# Side-chain edits in an antibody Fv against PilZ

The target is the pilus assembly protein PilZ from Pseudomonas.

Target sequence (residues unprefixed): MSATSVNSPAQLDYGLDTPTGRITRSAECRIGLEQVENDPFCFAIRVPAPLPEDLEQARTLVLRVEGRRLQGTVRHSERLEDDSLRLVVEPD

Starting Fv (heavy chain H:, light chain L:, each numbered sequentially): VH: QVQLVQSGAEVKKPGSSVKVSCKASGGTFKDFIIHWVRQAPGQGLEYLGYITPLFDSDNYNEKFKGRVTITADKSTSTAYMELSSLRSEDTAVYYCARHLPTTLAGVLDYWGQGTMVTVSS VL: DVVMTQSPLSLPVTLGQPASISCRSSQSLVGASGKSNLYWFQQRPGQSPRRLIYKASNRDSGVPDRFSGSGSGTDFTLKISRVEAEDVGVYYCMQASQVPLTFGQGTKLEIK

Here is the predicted structure of the unmutated complex.
């Protein structure tokens, strides 16, 4: 795993499935962008605690950070020991 | 527009090494992944490996592991591929190609012009 | 490694007629979004490869609309609806689901 580069303010829109249907949530948070080791076809986002509501269940996301718009599908996510969340995203 | 400009053609003897450069202009080089691909005369495309300059993280096709070294210099926006212990079957055109990992359309979207490396005795 | 197999390897075509190139992968290329990580490149004589199609079916900017890609999973097709003289060259499919990146053997398109 490569080191995180920047802890930057971001706008995050994310989609998830719930028992009552599909919903979309929006949050402003700080994020870091990271490389996924041995996988150049995706990127990772680290989001520090406290996490936006239901972020662990996100299946899709749109990230706006430093004037960039990144969009993708979440492959998986993992809660880390410091309670941050790491999401591995395939761009789409 | 992103442009990748490679160093000039090289003629090498067996057993020596070659280092090919790939200078990027346009875009933000540290966000690129630079892949290296070669093509022997009359043959198809063969993958060598890549580097992610932001993280100094490289990966090599197992077929070439031990002979290929890929590096980058962020201050000059230049990637390098070095191939050692050259053999005649390493005669090929060597290409660099860009990959922008945060976009859908970013995989190998810009290619260098190619560098012919000829290995002969 | 993912093996990519192209067919045919040689494709002589009459000007103005359609052309079709098949590409098969040894394992599924479907990504998390449901799109396939399959790319098509054109290499004209003496030139670097040029990307034509990304994610199986998306045409790059500046690529004529007579080129189209289709397929998903393991079976993919590149079609040229009406071949023109400038289409002469070698066409490669490539998978980008995993490293090492792997290419088909190439299909040489010629005008007969």
């Amino acid at each position: 795993m490569s080191a995180t580069s920047v802890n930057s303010p971001a706008q995050l829109d994310y989609g998830l499935d719930t028992p009552t249907g599909r919903i979309t949530r929006s949050a402003e948070c700080r994020i870091g962008l990271e490389q996924v080791e041995n996988d150049p076809f995706c990127f990772a986002i680290r989001v520090p605690a406290p996490l936006p509501e239901d972020l662990e269940q996100a299946r899709t996301l749109v990230l706006r950070v430093e004037g960039r718009r990144l969009q993708g599908t979440v492959r998986h996510s993992e809660r880390l020991e410091d309670d941050s969340l790491r999401l591995v995203v395939e761009p789409d | 527009q992103v442009q990748l400009v490679q160093s000039g053609a090289e003629v090498k003897k067996p057993g020596s090494s070659v280092k090919v450069s790939c200078k990027a202009s346009g875009g933000t080089f540290k966000d690129f992944i630079i892949h290296w691909v070669r093509q022997a005369p009359g043959q198809g495309l063969e993958y060598l490996g890549y580097i992610t300059p932001l993280f100094d993280s490289d990966n090599y096709n197992e077929k070439f592991k031990g002979r290929v070294t890929i590096t980058a210099d962020k201050s000059t926006s230049t990637a390098y591929m070095e191939l050692s212990s050259l053999r005649s079957e390493d005669t090929a055109v060597y290409y660099c190609a860009r990959h922008l990992p945060t976009t859908l359309a970013g995989v190998l979207d810009y290619w260098g012009q190619g560098t012919m490396v000829t290995v002969s005795s | 490694d993912v093996v990519m197999t192209q067919s045919p390897l040689s494709l002589p075509v009459t000007l103005g007629q359609p052309a079709s190139i098949s590409c098969r992968s040894s394992q599924s290329l479907v990504g998390a979004s449901g799109k396939s990580n399959l790319y098509w490149f054109q290499q004209r004589p003496g030139q670097s490869p040029r990307r034509l199609i990304y994610k199986a079916s998306n045409r790059d900017s500046g690529v004529p609309d007579r080129f189209s890609g289709s397929g998903s999973g393991t079976d993919f097709t590149l079609k040229i609806s009406r071949v023109e003289a400038e289409d002469v060259g070698v066409y490669y499919c490539m998978q980008a689901s995993q490293v090492p990146l792997t290419f088909g053997q190439g299909t040489k398109l010629e005008i007969k």

All structures and binding effects are computed rather than measured, and may be mistaken.

## 1. G to N at position L:31

The predicted interaction with the target suffers when G changes to N at position L:31. This CDR-L1 glycine only grazes the target's E90, whereas asparagine rests against it and forms a hydrogen bond. However, neighbouring L:A32 loses its packing against E90, and H:T52 loses Q35. The added side chain may displace a loop that already fits.

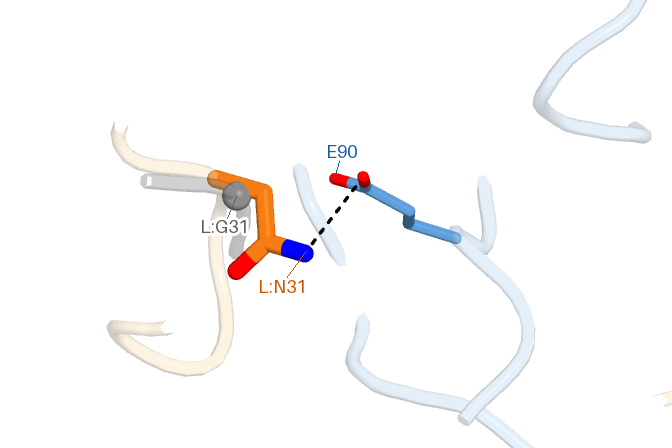
G to N at position L:31, with the old residue in gray, the new side chain in orange and the target's E90 in blue. Dashes in these pictures mark polar contacts in a single prediction; the text goes by what most predictions agree on, which may be fewer bonds.

## 2. S to Y at position L:97

If S is changed to Y at position L:97, the binder is expected to bind about equally well. Serine and tyrosine both merely brush F41 from this CDR-L3 position, so the larger ring finds no new surface to cover. H:T52 again loses Q35, which suggests that this contact matters little. The starting design remains the running best.

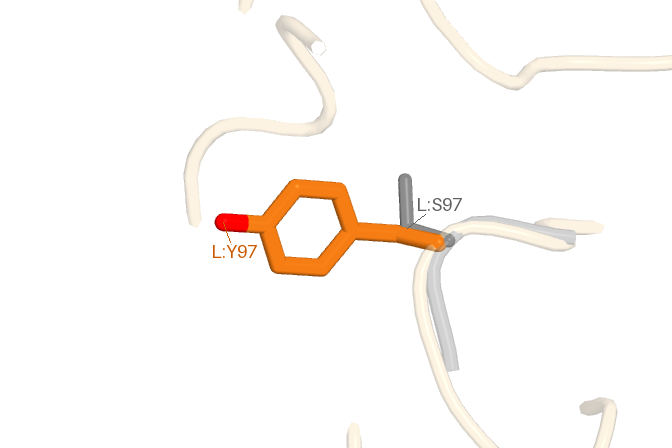
S to Y at position L:97, with no target residue near enough to be drawn.

## 3. G to D at position L:31

Binding after the edit of G to D at position L:31 is predicted to be reduced. Aspartate reaches E90 but brings a negative charge close to another. As with asparagine, L:A32 stops packing against E90. Since the neutral amide also fares worse, the loss of glycine is the likelier common cause, with repulsion a possible extra cost.

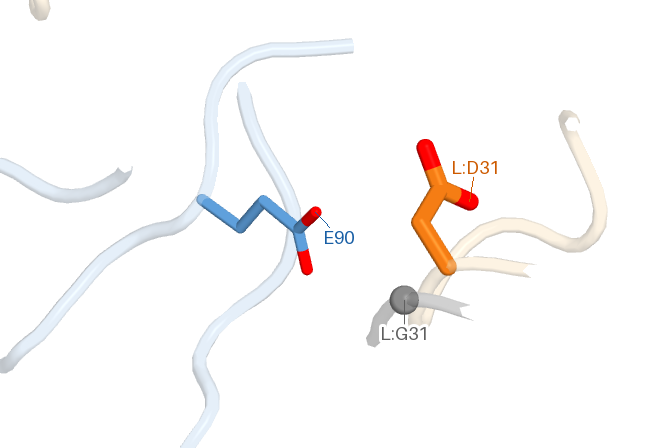
G to D at position L:31, beside the target's E90.

## 4. Y to W at position H:50 and A to T at position L:32

The variant with Y to W at position H:50 and A to T at position L:32 is predicted to bind worse. In CDR-H2, tryptophan keeps the tyrosine's contact with P40 and extends to N38. Threonine preserves the alanine's contacts with T73 and E90 and adds a hydrogen bond to E90. These gains do not explain the decline, and this variant alone cannot assign it to either edit.

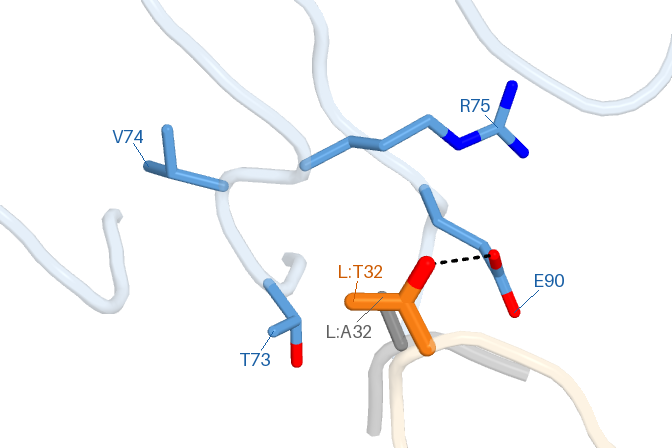
A to T at position L:32, with the target's T73, V74, R75 and E90.

## 5. S to E at position L:33

When S to E at position L:33 is introduced into the running best, modelled binding is weakened. The CDR-L1 serine lies against D92. Glutamate gains a hydrogen bond to T73 but places its carboxylate near that of D92. Elsewhere, H:F55 picks up the target's L33 and H:T52 loses Q35. A longer, negatively charged side chain seems poorly suited to this acidic edge.

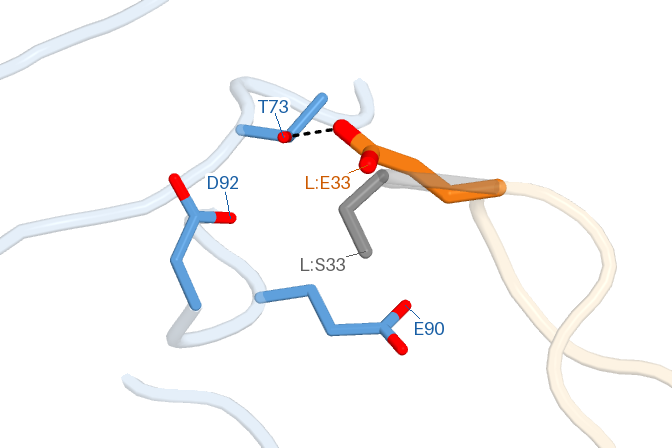
S to E at position L:33, with the target's T73, E90 and D92.

## 6. T to S at position H:103

With T to S at position H:103, predicted affinity rises relative to the running best. The CDR-H3 threonine makes only glancing contact with P91, while serine hydrogen-bonds to the backbone of D92. Removing the methyl group plausibly lets the hydroxyl approach the main chain. The gain comes although H:T52 loses Q35 and H:K30 now lies near the similarly charged R68. This edit is carried forward.

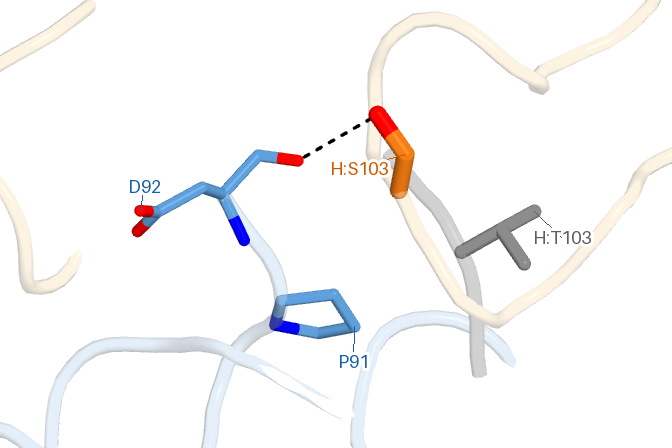
T to S at position H:103, with the target's P91 and D92.

## 7. S to M at position L:33

The computed interaction suffers greatly with S to M at position L:33. In the new running best, serine skims T73 and E90, and methionine does no more against T73 and D92. H:F55 loses A3, and H:K30 parts from R68. A long hydrophobic side chain may be awkward at this polar edge, although the contacts do not account for so large a drop.

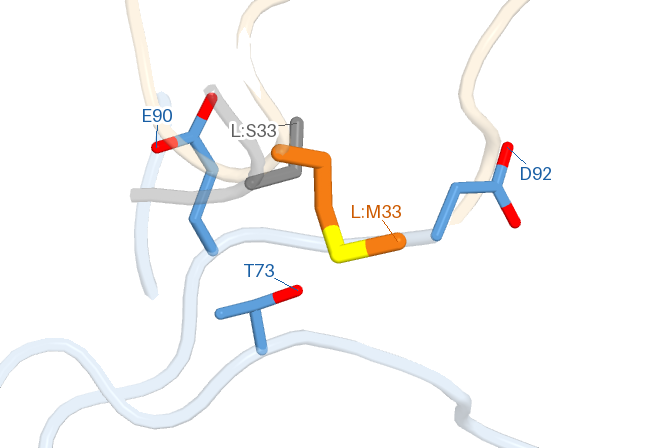
S to M at position L:33, with the target's T73, E90 and D92.

## 8. F to Q at position H:55 and V to W at position H:107

If F to Q at position H:55 and V to W at position H:107 are made together, the binder is expected to bind far worse. Beforehand, H:F55 in CDR-H2 covers A3, T4, E34 and Q35, and H:V107 in CDR-H3 meets F41. The variant cannot be placed reliably on the target, so its contacts are unknown. Loss of the aromatic ring, crowding at F41, or both could be responsible.

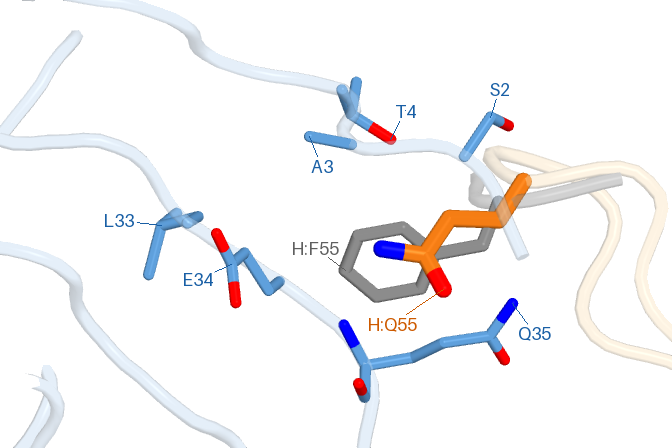
F to Q at position H:55, laid onto the earlier design's pose, with the target's S2, A3, T4, L33, E34 and Q35.

## 9. A to K at position L:96 and Q to F at position L:98

After A to K at position L:96 and Q to F at position L:98, predicted binding is sharply reduced. Both sit in CDR-L3. Lysine retains the alanine's contact with F41, while phenylalanine gives up the glutamine's faint touch there and finds no stable partner. H:H35 gains F41, but H:H99 no longer packs against P40. A long, charged residue may disturb this hydrophobic cluster, though the edits are not tested separately.

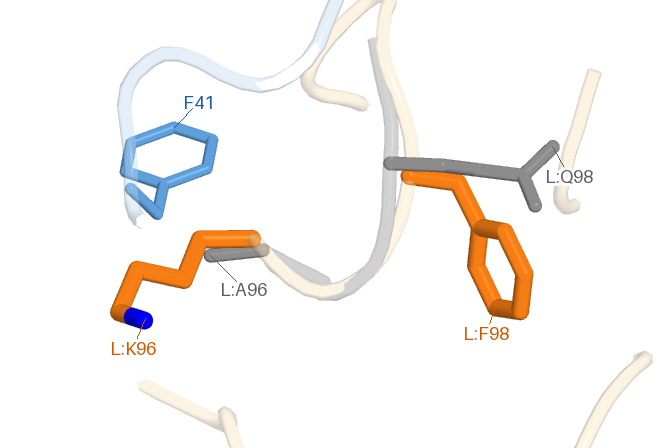
A to K at position L:96 and Q to F at position L:98, with the target's F41.

## 10. Y to F at position H:50 and G to Y at position L:31

The variant combining Y to F at position H:50 with G to Y at position L:31 is predicted to bind far worse. Phenylalanine still meets P40, and the new tyrosine lies against E90, which glycine scarcely reaches. L:A32 loses T73, H:F55 loses A3, and H:K30 moves away from R68. Replacing L:G31 again coincides with poorer packing by its neighbour, but the missing hydroxyl at H:50 may also contribute.

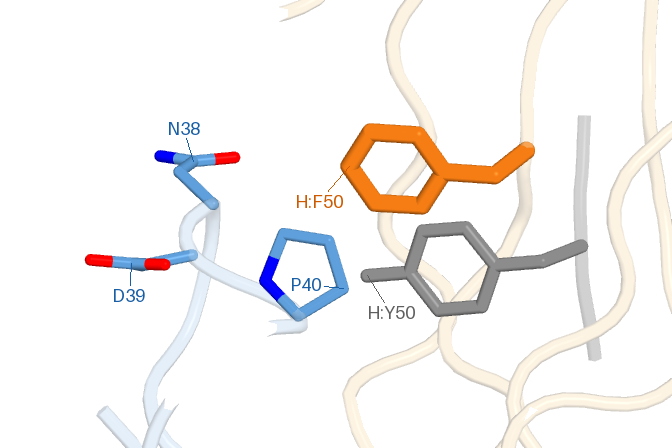
Y to F at position H:50, with the target's N38, D39 and P40.

## 11. T to F at position H:52 and T to Y at position H:102

When T to F at position H:52 and T to Y at position H:102 enter the running best, modelled binding is improved. Neither residue at H:52, in CDR-H2, holds a consistent contact here. In CDR-H3, H:T102 reaches only L70, whereas tyrosine spans F43 and L70. H:K30 also leaves the vicinity of R68. Better coverage of a hydrophobic patch is a plausible reason, but neither edit is isolated. Both are carried forward.

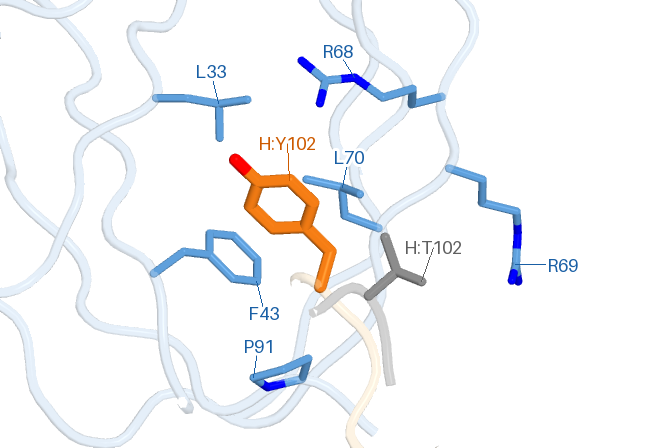
T to Y at position H:102, with the target's L33, F43, R68, R69, L70 and P91.

## 12. F to H at position H:55

For the variant with F to H at position H:55, predicted affinity stays about level. Phenylalanine contacts E34 and Q35 in the running best, and histidine keeps only Q35. A smaller, more polar aromatic ring appears to be an adequate substitute on this polar surface. The running best retains phenylalanine.

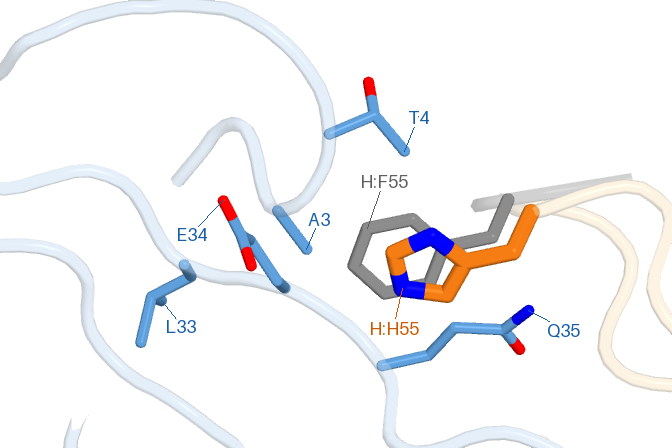
F to H at position H:55, with the target's A3, T4, L33, E34 and Q35.

## 13. F to L at position H:55

The predicted interaction suffers with F to L at position H:55. Leucine keeps Q35 and loses E34, just as histidine does, so that loss cannot by itself explain the result. The difference may lie in shape, since a flat ring can settle along a surface more closely than a branched aliphatic side chain.

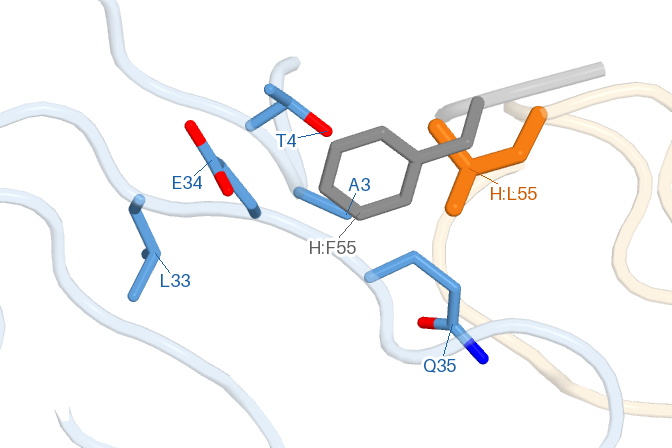
F to L at position H:55, with the target's A3, T4, L33, E34 and Q35.

## 14. P to F at position H:101

If P is changed to F at position H:101, the binder is expected to bind better. The CDR-H3 proline has no lasting contact with the target, while phenylalanine nestles against F43, R68 and L70, taking over F43 from H:Y102. Aromatic and aliphatic neighbours, including the long stem of arginine, probably suit the ring, and removing proline may also free the loop. H:F55 gains packing and a backbone hydrogen bond with S2, while H:K30 returns near R68. This edit is carried forward.

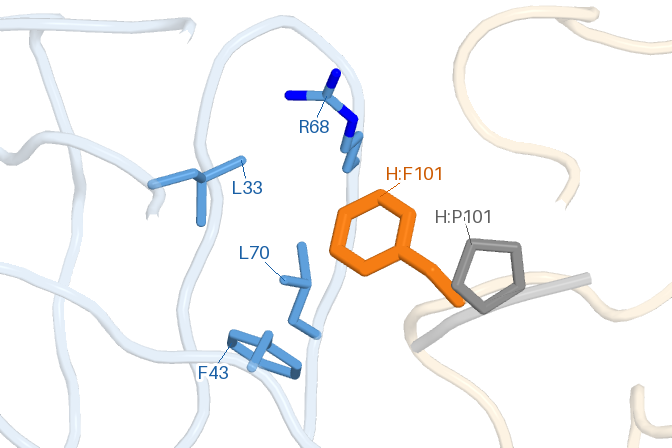
P to F at position H:101, with the target's L33, F43, R68 and L70.

## 15. Y to W at position H:50

Binding after Y to W at position H:50 is predicted to be essentially unchanged. Tryptophan adds N38 to the existing contact with P40, while H:F55 loses its backbone hydrogen bond to S2. Tyrosine is retained. This tolerance points to threonine at L:32 as the likelier liability in variant 4, although the surrounding design has since changed.

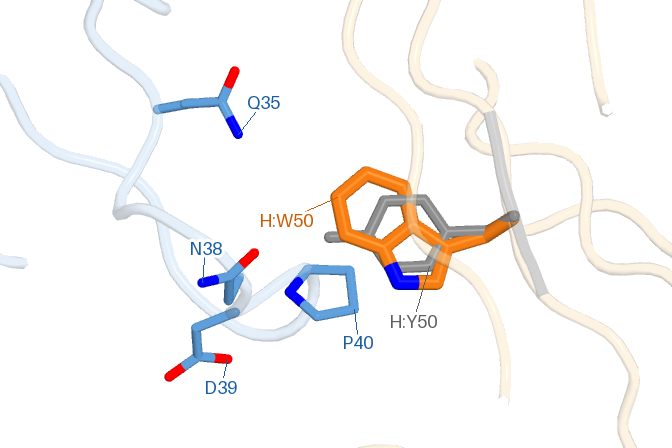
Y to W at position H:50, with the target's Q35, N38, D39 and P40.

## 16. S to N at position L:33

The variant with S to N at position L:33 is predicted to bind about equally well. Serine lightly touches T73 and E90, whereas asparagine hydrogen-bonds to D92. H:F55 loses its hold on S2, possibly offsetting that gain. Set beside glutamate and methionine, this suggests that the position accepts short, neutral, polar side chains. Serine stays.

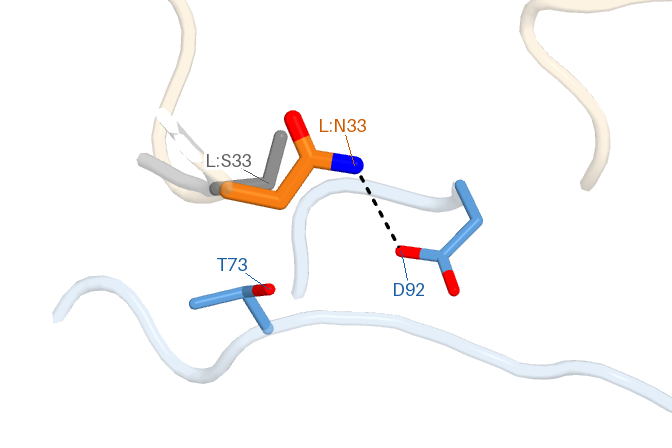
S to N at position L:33, with the target's T73 and D92.

## 17. L to N at position H:54

When L to N at position H:54 is introduced, computed binding is left essentially unchanged. The CDR-H2 leucine rests against T4 and makes a backbone hydrogen bond to it, while asparagine has no persistent contact. H:F55 also loses S2, and H:F101 loses R68. In apparent compensation, H:K30 forms a salt bridge with E66, and H:F52 and H:S57 pack against Q35. The edit is not kept.

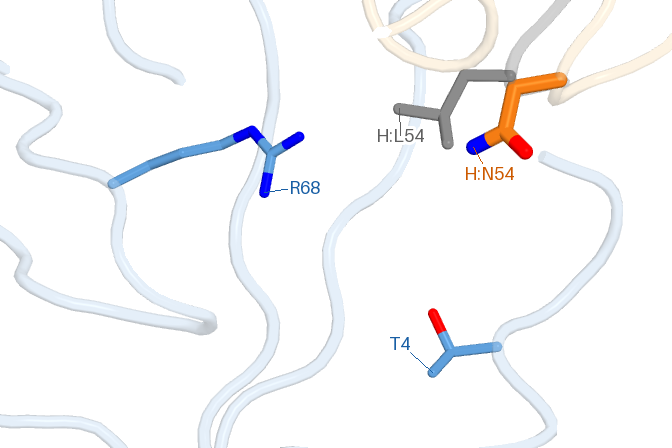
L to N at position H:54, with the target's T4 and R68.

## The resulting design and what PilZ favors

The overall best is variant 14, which is predicted to bind far better than the starting design and has a confidently modelled interface. It carries T to F at position H:52, P to F at position H:101, T to Y at position H:102 and T to S at position H:103.

Final sequence: VH: QVQLVQSGAEVKKPGSSVKVSCKASGGTFKDFIIHWVRQAPGQGLEYLGYIFPLFDSDNYNEKFKGRVTITADKSTSTAYMELSSLRSEDTAVYYCARHLFYSLAGVLDYWGQGTMVTVSS VL: DVVMTQSPLSLPVTLGQPASISCRSSQSLVGASGKSNLYWFQQRPGQSPRRLIYKASNRDSGVPDRFSGSGSGTDFTLKISRVEAEDVGVYYCMQASQVPLTFGQGTKLEIK

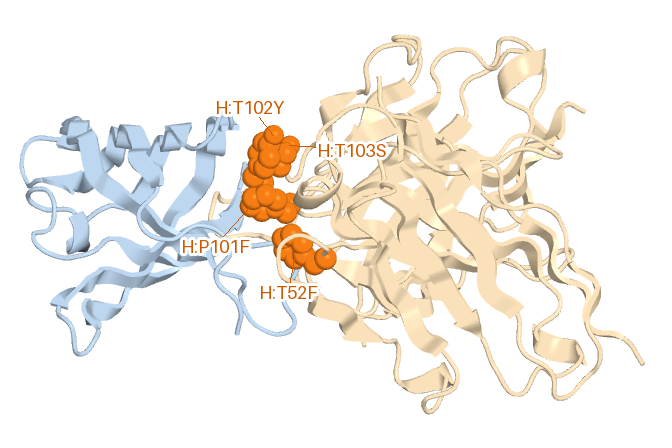
The whole final complex, with the target in pale blue, the binder in pale orange and the side chains that differ from the start as orange spheres.

The predictions favor a largely hydrophobic enclosure for the target's P40 and F41, built from H:I33, H:Y50, H:H99, H:L104, H:V107, L:A96, L:V99 and L:L101, with tryptophan also acceptable at H:50. Polar contacts flank it: H:S57 and H:N59 hydrogen-bond to Q35 and N38, and H:D31 forms a salt bridge with R68.

Every predicted gain involves CDR-H3. The favored loop presents aromatic rings at H:101 and H:102 to the patch formed by F43, R68 and L70, though only H:F101 is tested alone. Serine is preferred to threonine at H:103, even though in the final complex it is the H:L104 backbone that bonds to D92. In CDR-H2, a flat ring suits H:55.

Near E90 and D92, the predictions favor a compact CDR-L1, with glycine at L:31, probably alanine at L:32, and serine or asparagine at L:33. They disfavor acidic or long side chains there, even ones that add a hydrogen bond. On the weaker evidence of paired edits, they also discourage extra bulk or charge beside F41 at H:107 and L:96.